Target: Gp5/Type VI secretion system Vgr protein OB-fold domain-containing protein

Target sequence: MDELGYVESPGFFGPAEREDAEPPGTRRFYGKYRGSVLNNIDPLGKGRLLVSVPDVLGVLPSTWAMPCVPLAGLQMGFFAVPPPGAGVWVEFEQGSPDSPIWVGFFWGSREEAPATAKLLPPAAPALLIETIGKSRIALSDTPVAPMKGSGVLLQSQSAAITVDTSGVTITAPAINLVGLVNINNGALVVKPA

Starting minibinder: VLEFTADFQGYRLRLEIEPNDGDDDPPVRLTITVLSGDEAGQRRTMELDSIDEALAIVEAAAR

Here is the predicted structure of the unmutated complex.
Amino acid sequence: MDELGYVESPGFFGPAEREDAEPPGTRRFYGKYRGSVLNNIDPLGKGRLLVSVPDVLGVLPSTWAMPCVPLAGLQMGFFAVPPPGAGVWVEFEQGSPDSPIWVGFFWGSREEAPATAKLLPPAAPALLIETIGKSRIALSDTPVAPMKGSGVLLQSQSAAITVDTSGVTITAPAINLVGLVNINNGALVVKPA
Amino acid sequence: VLEFTADFQGYRLRLEIEPNDGDDDPPVRLTITVLSGDEAGQRRTMELDSIDEALAIVEAAAR
């Protein structure tokens, strides 16, 4: 028996017309809706999220919400997937509740915001990328220890690289330099072993 | 056909994973039915590309 998926296209050039009437829930939902992340482990690895969106989906979970990231392309782009419980802004593709798109995130309380952000004065803007595991990238107009002035900080636990008004500092329990190391334009050169 | 129950946000749910036999449809269908409370009888069906996608929804509902 031939599977005739090709036959269910009944000569209609446009989209096939559905036989059933528009059921309850054909209401369209435009704009942003508040949600919460239920599951961040997309089996297809496409950055999709399962979300709860009470104002649209009631007590039922979503299907997989597609990411809306600042940039995506073949094997490149922004990949950041928040933990379960994170506040998420959800839109629906063409207003359809069956086609959720996550489009941004929010902190529901001061306690949820990154710890570094709460230490900064509000008049000195900063750009922070920070995980709960104590890894962070900070661009700040004020000090963020161990960075001593305006600058850039890369840090994970006790290992840090700072670029600030006092220079570039690398501080870690170990610093491994593998390859040809050239210091002061050849004043000291360390060759690979 | 796989069937699960879960307590989700104070509601008891039935979650059913089955093959989707439609010509152009994704191969897996997941149906969620609310079994309890003032929302009992509410039902949603979704179509998925794999059983792993459906199981991840079941796992999320069971948390």

All structures and outcomes here are model predictions, so experiments might show different effects on binding.

## Round 1

What does Q9R+Y11F do to the starting design, the first reference?

Prediction: The pair is tolerated, with little change. In a binder loop, R9 keeps the hydrogen bond to target S52 and adds one to S36. F11 meets target V59 as tyrosine does, suggesting that this nonpolar contact needs only the ring. The reference stays.

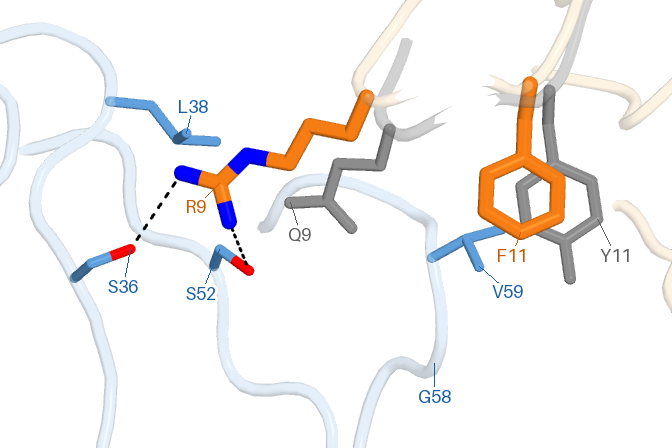
Q9R+Y11F near target S36, S52 and V59, with old side chains gray, new ones orange and target residues blue. The close-ups each come from a single predicted structure, whose polar contacts are dashed; the description keeps to bonds found in a majority of the models.

## Round 2

How does M46Q+E53F fare?

Prediction: It binds worse, has no reliable pose and is dropped. In the reference, M46 on strand 4 rests against target T63, while helical E53 touches target P43, L44 and W64 and forms a salt bridge with R48. Phenylalanine cannot make that bridge, a possible cause, though M46Q may also contribute.

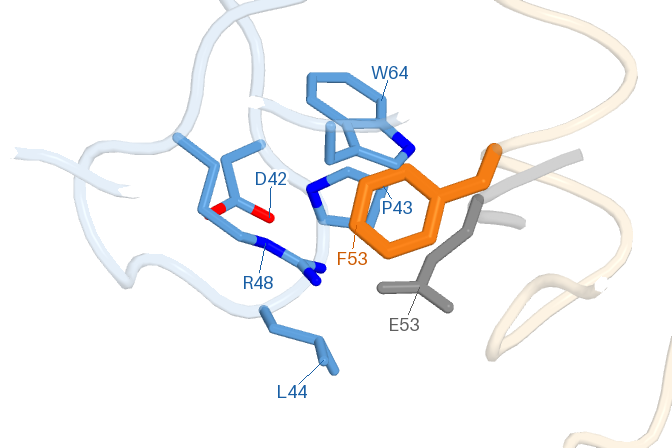
E53F with target D42, P43, L44, R48 and W64.

## Round 3

Does D24P+D52E make a difference?

Prediction: Both mutations are tolerated together, leaving the reference in place. Binder loop position 24 has no lasting target contact before or after. In the helix, either acid at 52 only grazes target P43.

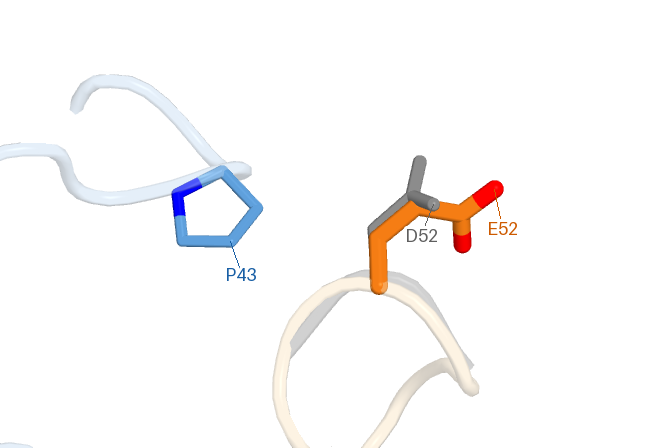
D52E beside target P43.

## Round 4

What follows from R44M+L48V on strand 4?

Prediction: This pair is damaging, and is discarded with its pose uncertain. Binder R44 lies against target L60, hydrogen-bonds to the backbone of P61 and P97, and pairs with acidic D98. Methionine offers neither the charge nor the hydrogen-bond donors. That seems the likelier loss, since binder L48 only brushes target T63 and W64.

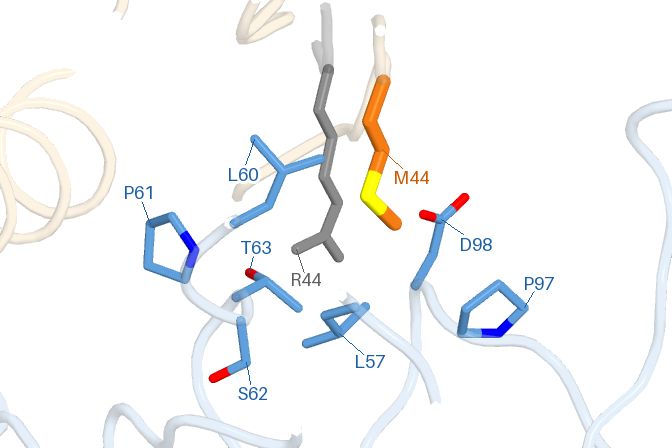
R44M with target L60, P61, P97 and D98.

## Round 5

What happens with R63K at the binder's C-terminus?

Prediction: Binding hardly changes, and the reference stands. Lysine loses arginine's hydrogen bond to the backbone of target L38, while binder R44 picks up target L57. The terminal bond appears dispensable.

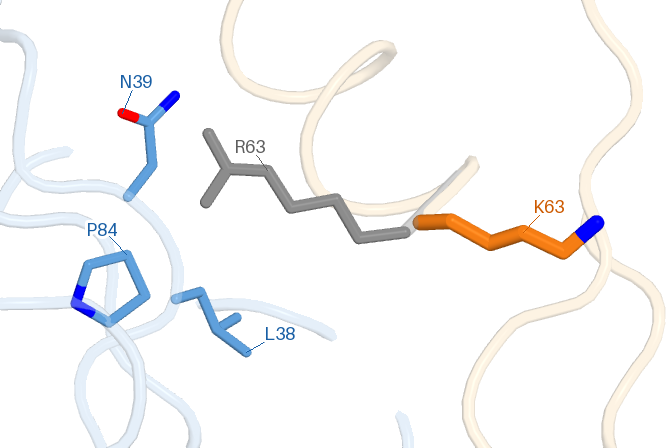
R63K near target L38, N39 and P84.

## Round 6

What does shortening a loop acid through E18D do?

Prediction: The variant binds better and becomes the reference. Neither acid holds a target contact, but the pose shifts. Binder Y11 gains target L60, and binder E39 reaches target G58 and hydrogen-bonds to the V59 backbone. Meanwhile, binder F8 leaves target L38, V59 and P61. The contacts do not reveal how E18D brings this about.

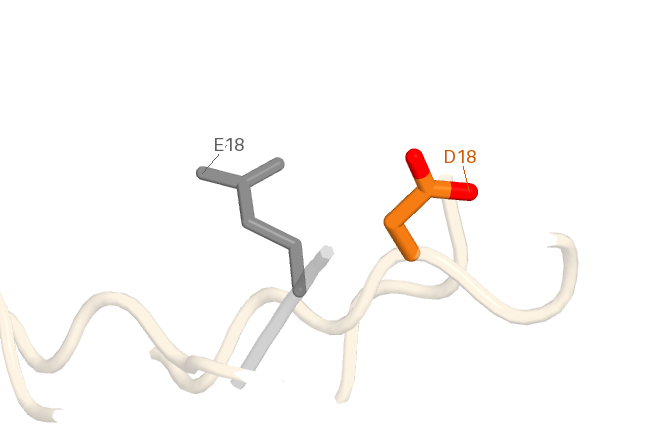
E18D, with the old binder laid onto the new pose and no target residue close enough to draw.

## Round 7

How does I32F+E39P compare with the new reference?

Prediction: It is damaging and is not kept. On strand 3, F32 touches target L60 just as isoleucine does. P39 loses the binder loop's contacts with target G58 and V59, although binder Y11 gains a hydrogen bond to the V59 backbone. The lost loop contact may matter, but so may the bulkier ring at 32.

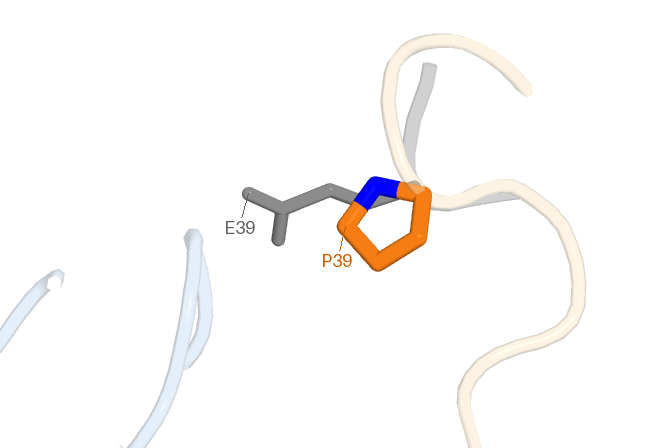
E39P, with the old binder laid onto the new pose and no target residue close enough to draw.

## Round 8

What comes of E39L+A56V?

Prediction: The design binds far worse, with no dependable placement, and is set aside. Leucine cannot reproduce the side-chain hydrogen bond from binder E39 to target V59. Valine puts a branched residue, less suited to helices, where binder A56 meets target W64. Either could contribute.

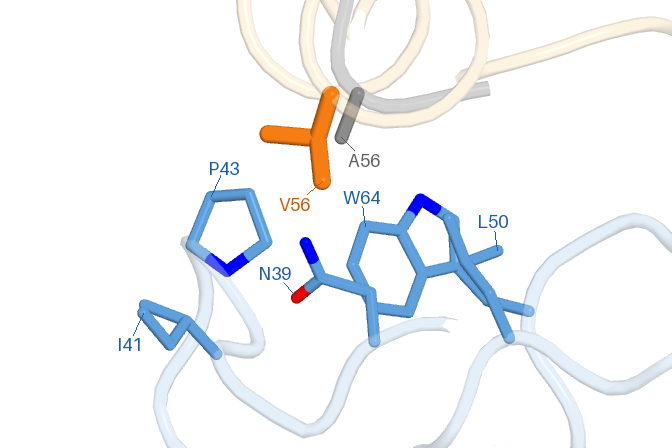
A56V with target N39, I41, P43, L50 and W64.

## Round 9

What about E39F alone?

Prediction: It is tolerated, and the reference is unchanged. The ring stays against target V59 but gives up G58 and the hydrogen bond. Binder Q42 now bonds to the V59 backbone, perhaps compensating. Glutamate therefore seems replaceable at 39.

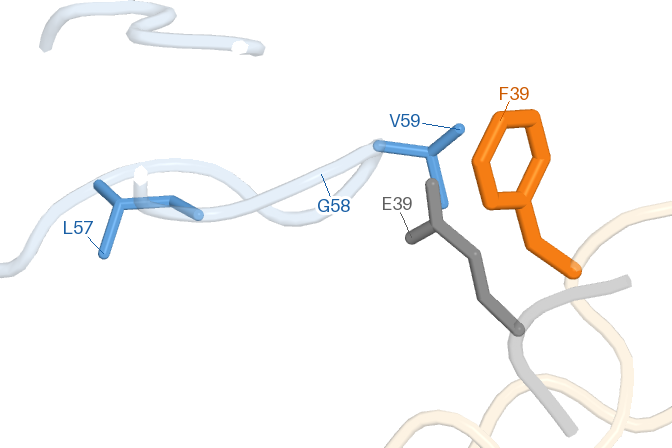
E39F with target L57, G58 and V59.

## Round 10

Does D52E matter on its own?

Prediction: The effect is neutral, so D52 remains. Both acids lean against target P43 from the binder's helix, and the extra methylene finds no new partner.

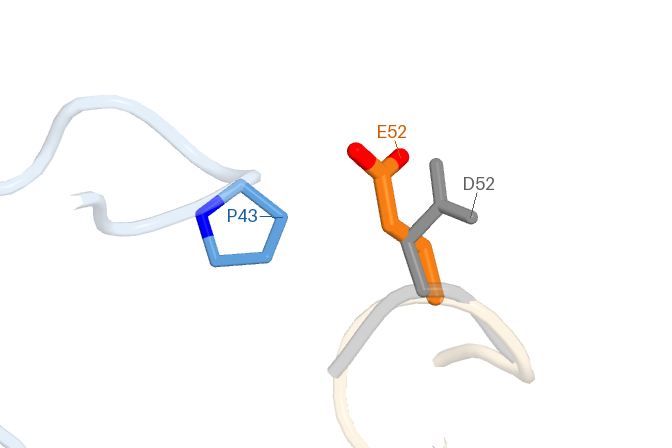
D52E next to target P43.

## Round 11

What is the effect of M46Y+D49E?

Prediction: The pair binds far better and forms the new reference. Where M46 reaches only target T63, Y46 contacts both S62 and T63 and hydrogen-bonds to the P61 backbone. Binder I57 also gains target P61, while loop position 49 keeps touching target L44. Tyrosine plausibly suits this loop by combining a broad ring with a hydroxyl, though its share is not separated from that of D49E.

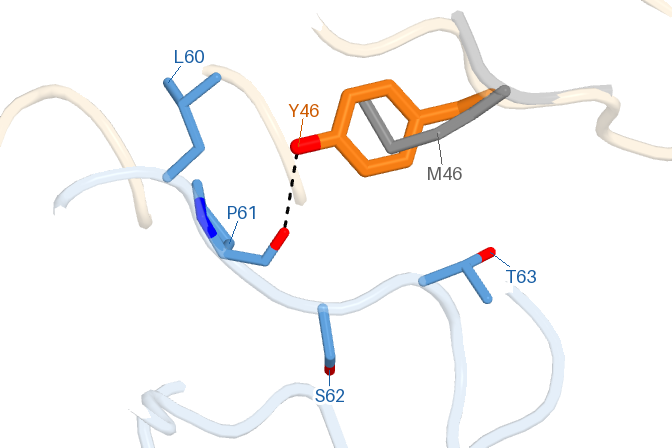
M46Y with target L60, P61, S62 and T63, the old binder laid onto the new pose.

## Round 12

Where does R44E+Y46L lead?

Prediction: It is severely damaging, leaves the pose unresolved and is rejected. Binder R44 hydrogen-bonds to the backbone of target P97 and forms a salt bridge with D98, which glutamate would probably repel. L46 lacks the ring and hydroxyl that engage target P61, S62 and T63. Both losses could count.

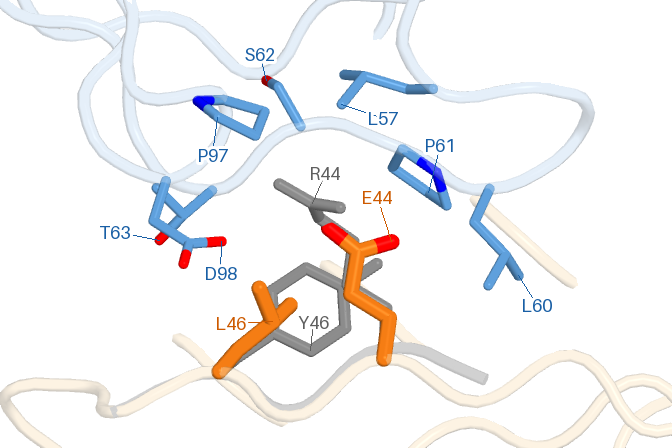
R44E+Y46L with target P61, S62, T63, P97 and D98, the variant laid onto the earlier design's pose.

## Round 13

How does the interface respond to A56K+R63I?

Prediction: The pair is tolerated without displacing the reference. Binder K56 keeps target W64 and extends to I41 and P43, but binder R44 loses its bond to target P97. Position 63 skims target L38 either way. Since lysine fits at 56, size alone is unlikely to explain the A56V pair in round 8.

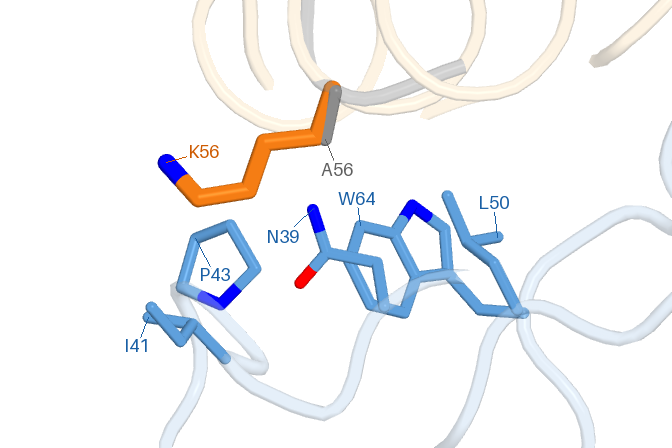
A56K with target I41, P43 and W64.

## Round 14

What does E39D+E53W do?

Prediction: It binds much worse and is abandoned, with no trustworthy pose. The shorter D39 may not reach the backbone of target V59. Tryptophan at 53 removes the salt bridge with target R48 and may crowd P43, L44 and W64. Both aromatic replacements of binder E53 accompany losses, though neither is tested alone.

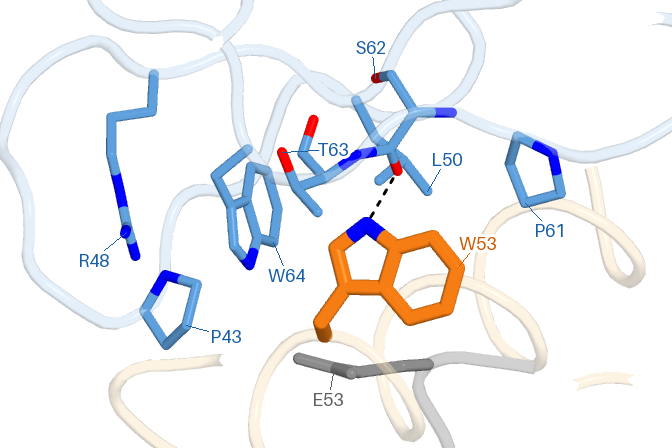
E53W with target P43, R48, L50 and W64.

## Round 15

What results from P26K+Q42R?

Prediction: The pair is advantageous and becomes the reference. Binder loop position 26 stays free of lasting contacts. On strand 4, Q42 touches target L60 and hydrogen-bonds to the L57 backbone, whereas R42 lies against both leucines without that bond. The pose shifts, and binder E53 is no longer close to the like-charged target D42. Arginine's long stem and reduced repulsion may help, but P26K could contribute too.

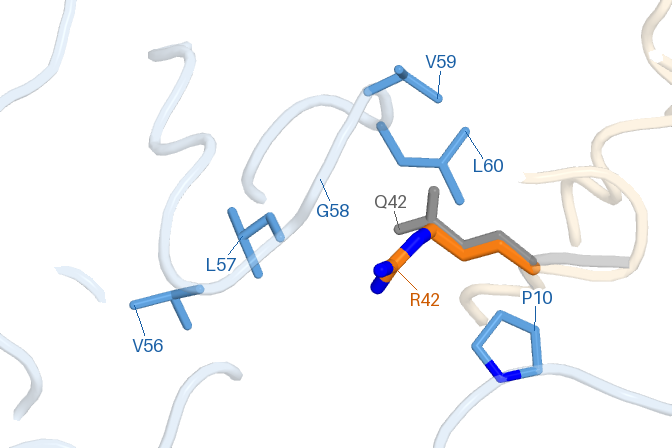
Q42R with target L57, G58, V59 and L60, the old binder laid onto the new pose.

## Round 16

Does E3A+A62P change anything?

Prediction: It is tolerated, with no clear gain, and is not carried forward. Position 3 on strand 1 remains out of steady contact. At the helix end, binder P62 adds a contact with target V59 that alanine lacks.

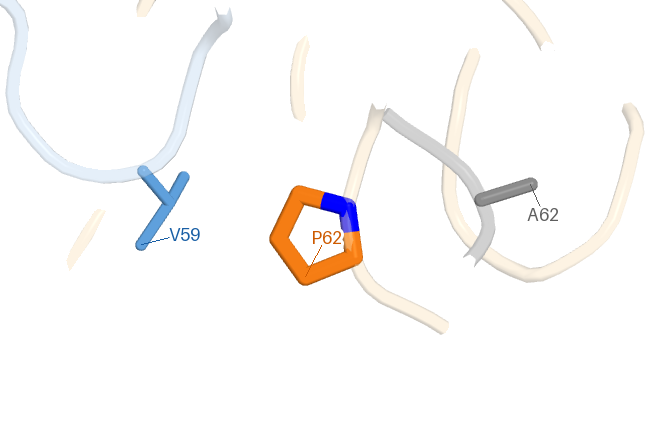
A62P beside target V59, the old binder laid onto the new pose.

## The best design

The round 15 reference is the best overall. It carries E18D+P26K+Q42R+M46Y+D49E and is predicted to bind far better than the start, with a confidently modelled interface.

Final sequence: VLEFTADFQGYRLRLEIDPNDGDDDKPVRLTITVLSGDEAGRRRTYELESIDEALAIVEAAAR

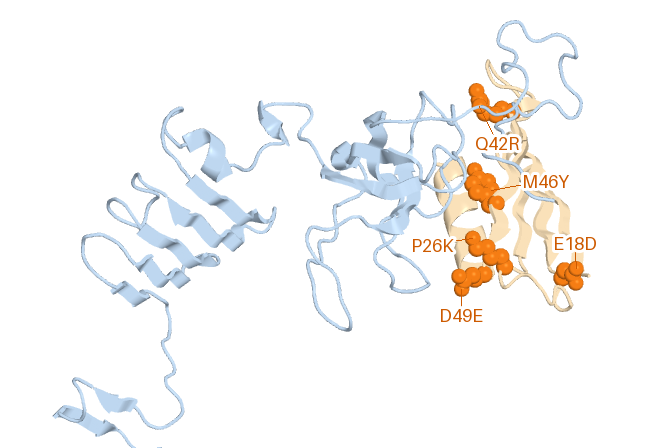
The final complex, with the target pale blue, the binder pale orange and side chains that differ from the start as orange spheres.

## What does this target want from a binder?

The predictions favor nonpolar cover for the target loop from L57 to T63, together with hydrogen bonds to its backbone. Binder Y11, I32, V34 and R42 gather around target L60, while the helix brings I57, A60 and A61 against target P61. Tyrosine is favored at binder 46, offering a ring for target P61, S62 and T63 and a hydroxyl for the backbone. Position 39 accepts glutamate or phenylalanine against target V59, and position 56 accepts alanine or lysine against target W64.

The predictions also favor two charge pairs: binder R44 with target D98, and binder E53 with target R48. Avoid removing or reversing the charge at 44, and placing aromatics at 53. Proline, leucine or aspartate at 39, phenylalanine at 32, glutamine or leucine at 46, and valine at 48 or 56 also deserve caution. All these warnings come from paired mutations, so individual blame is uncertain. Extra contacts at binder 9, 56 and 62 bring no clear predicted benefit, whereas a mutation outside the interface, such as E18D, can shift the pose and improve predicted binding.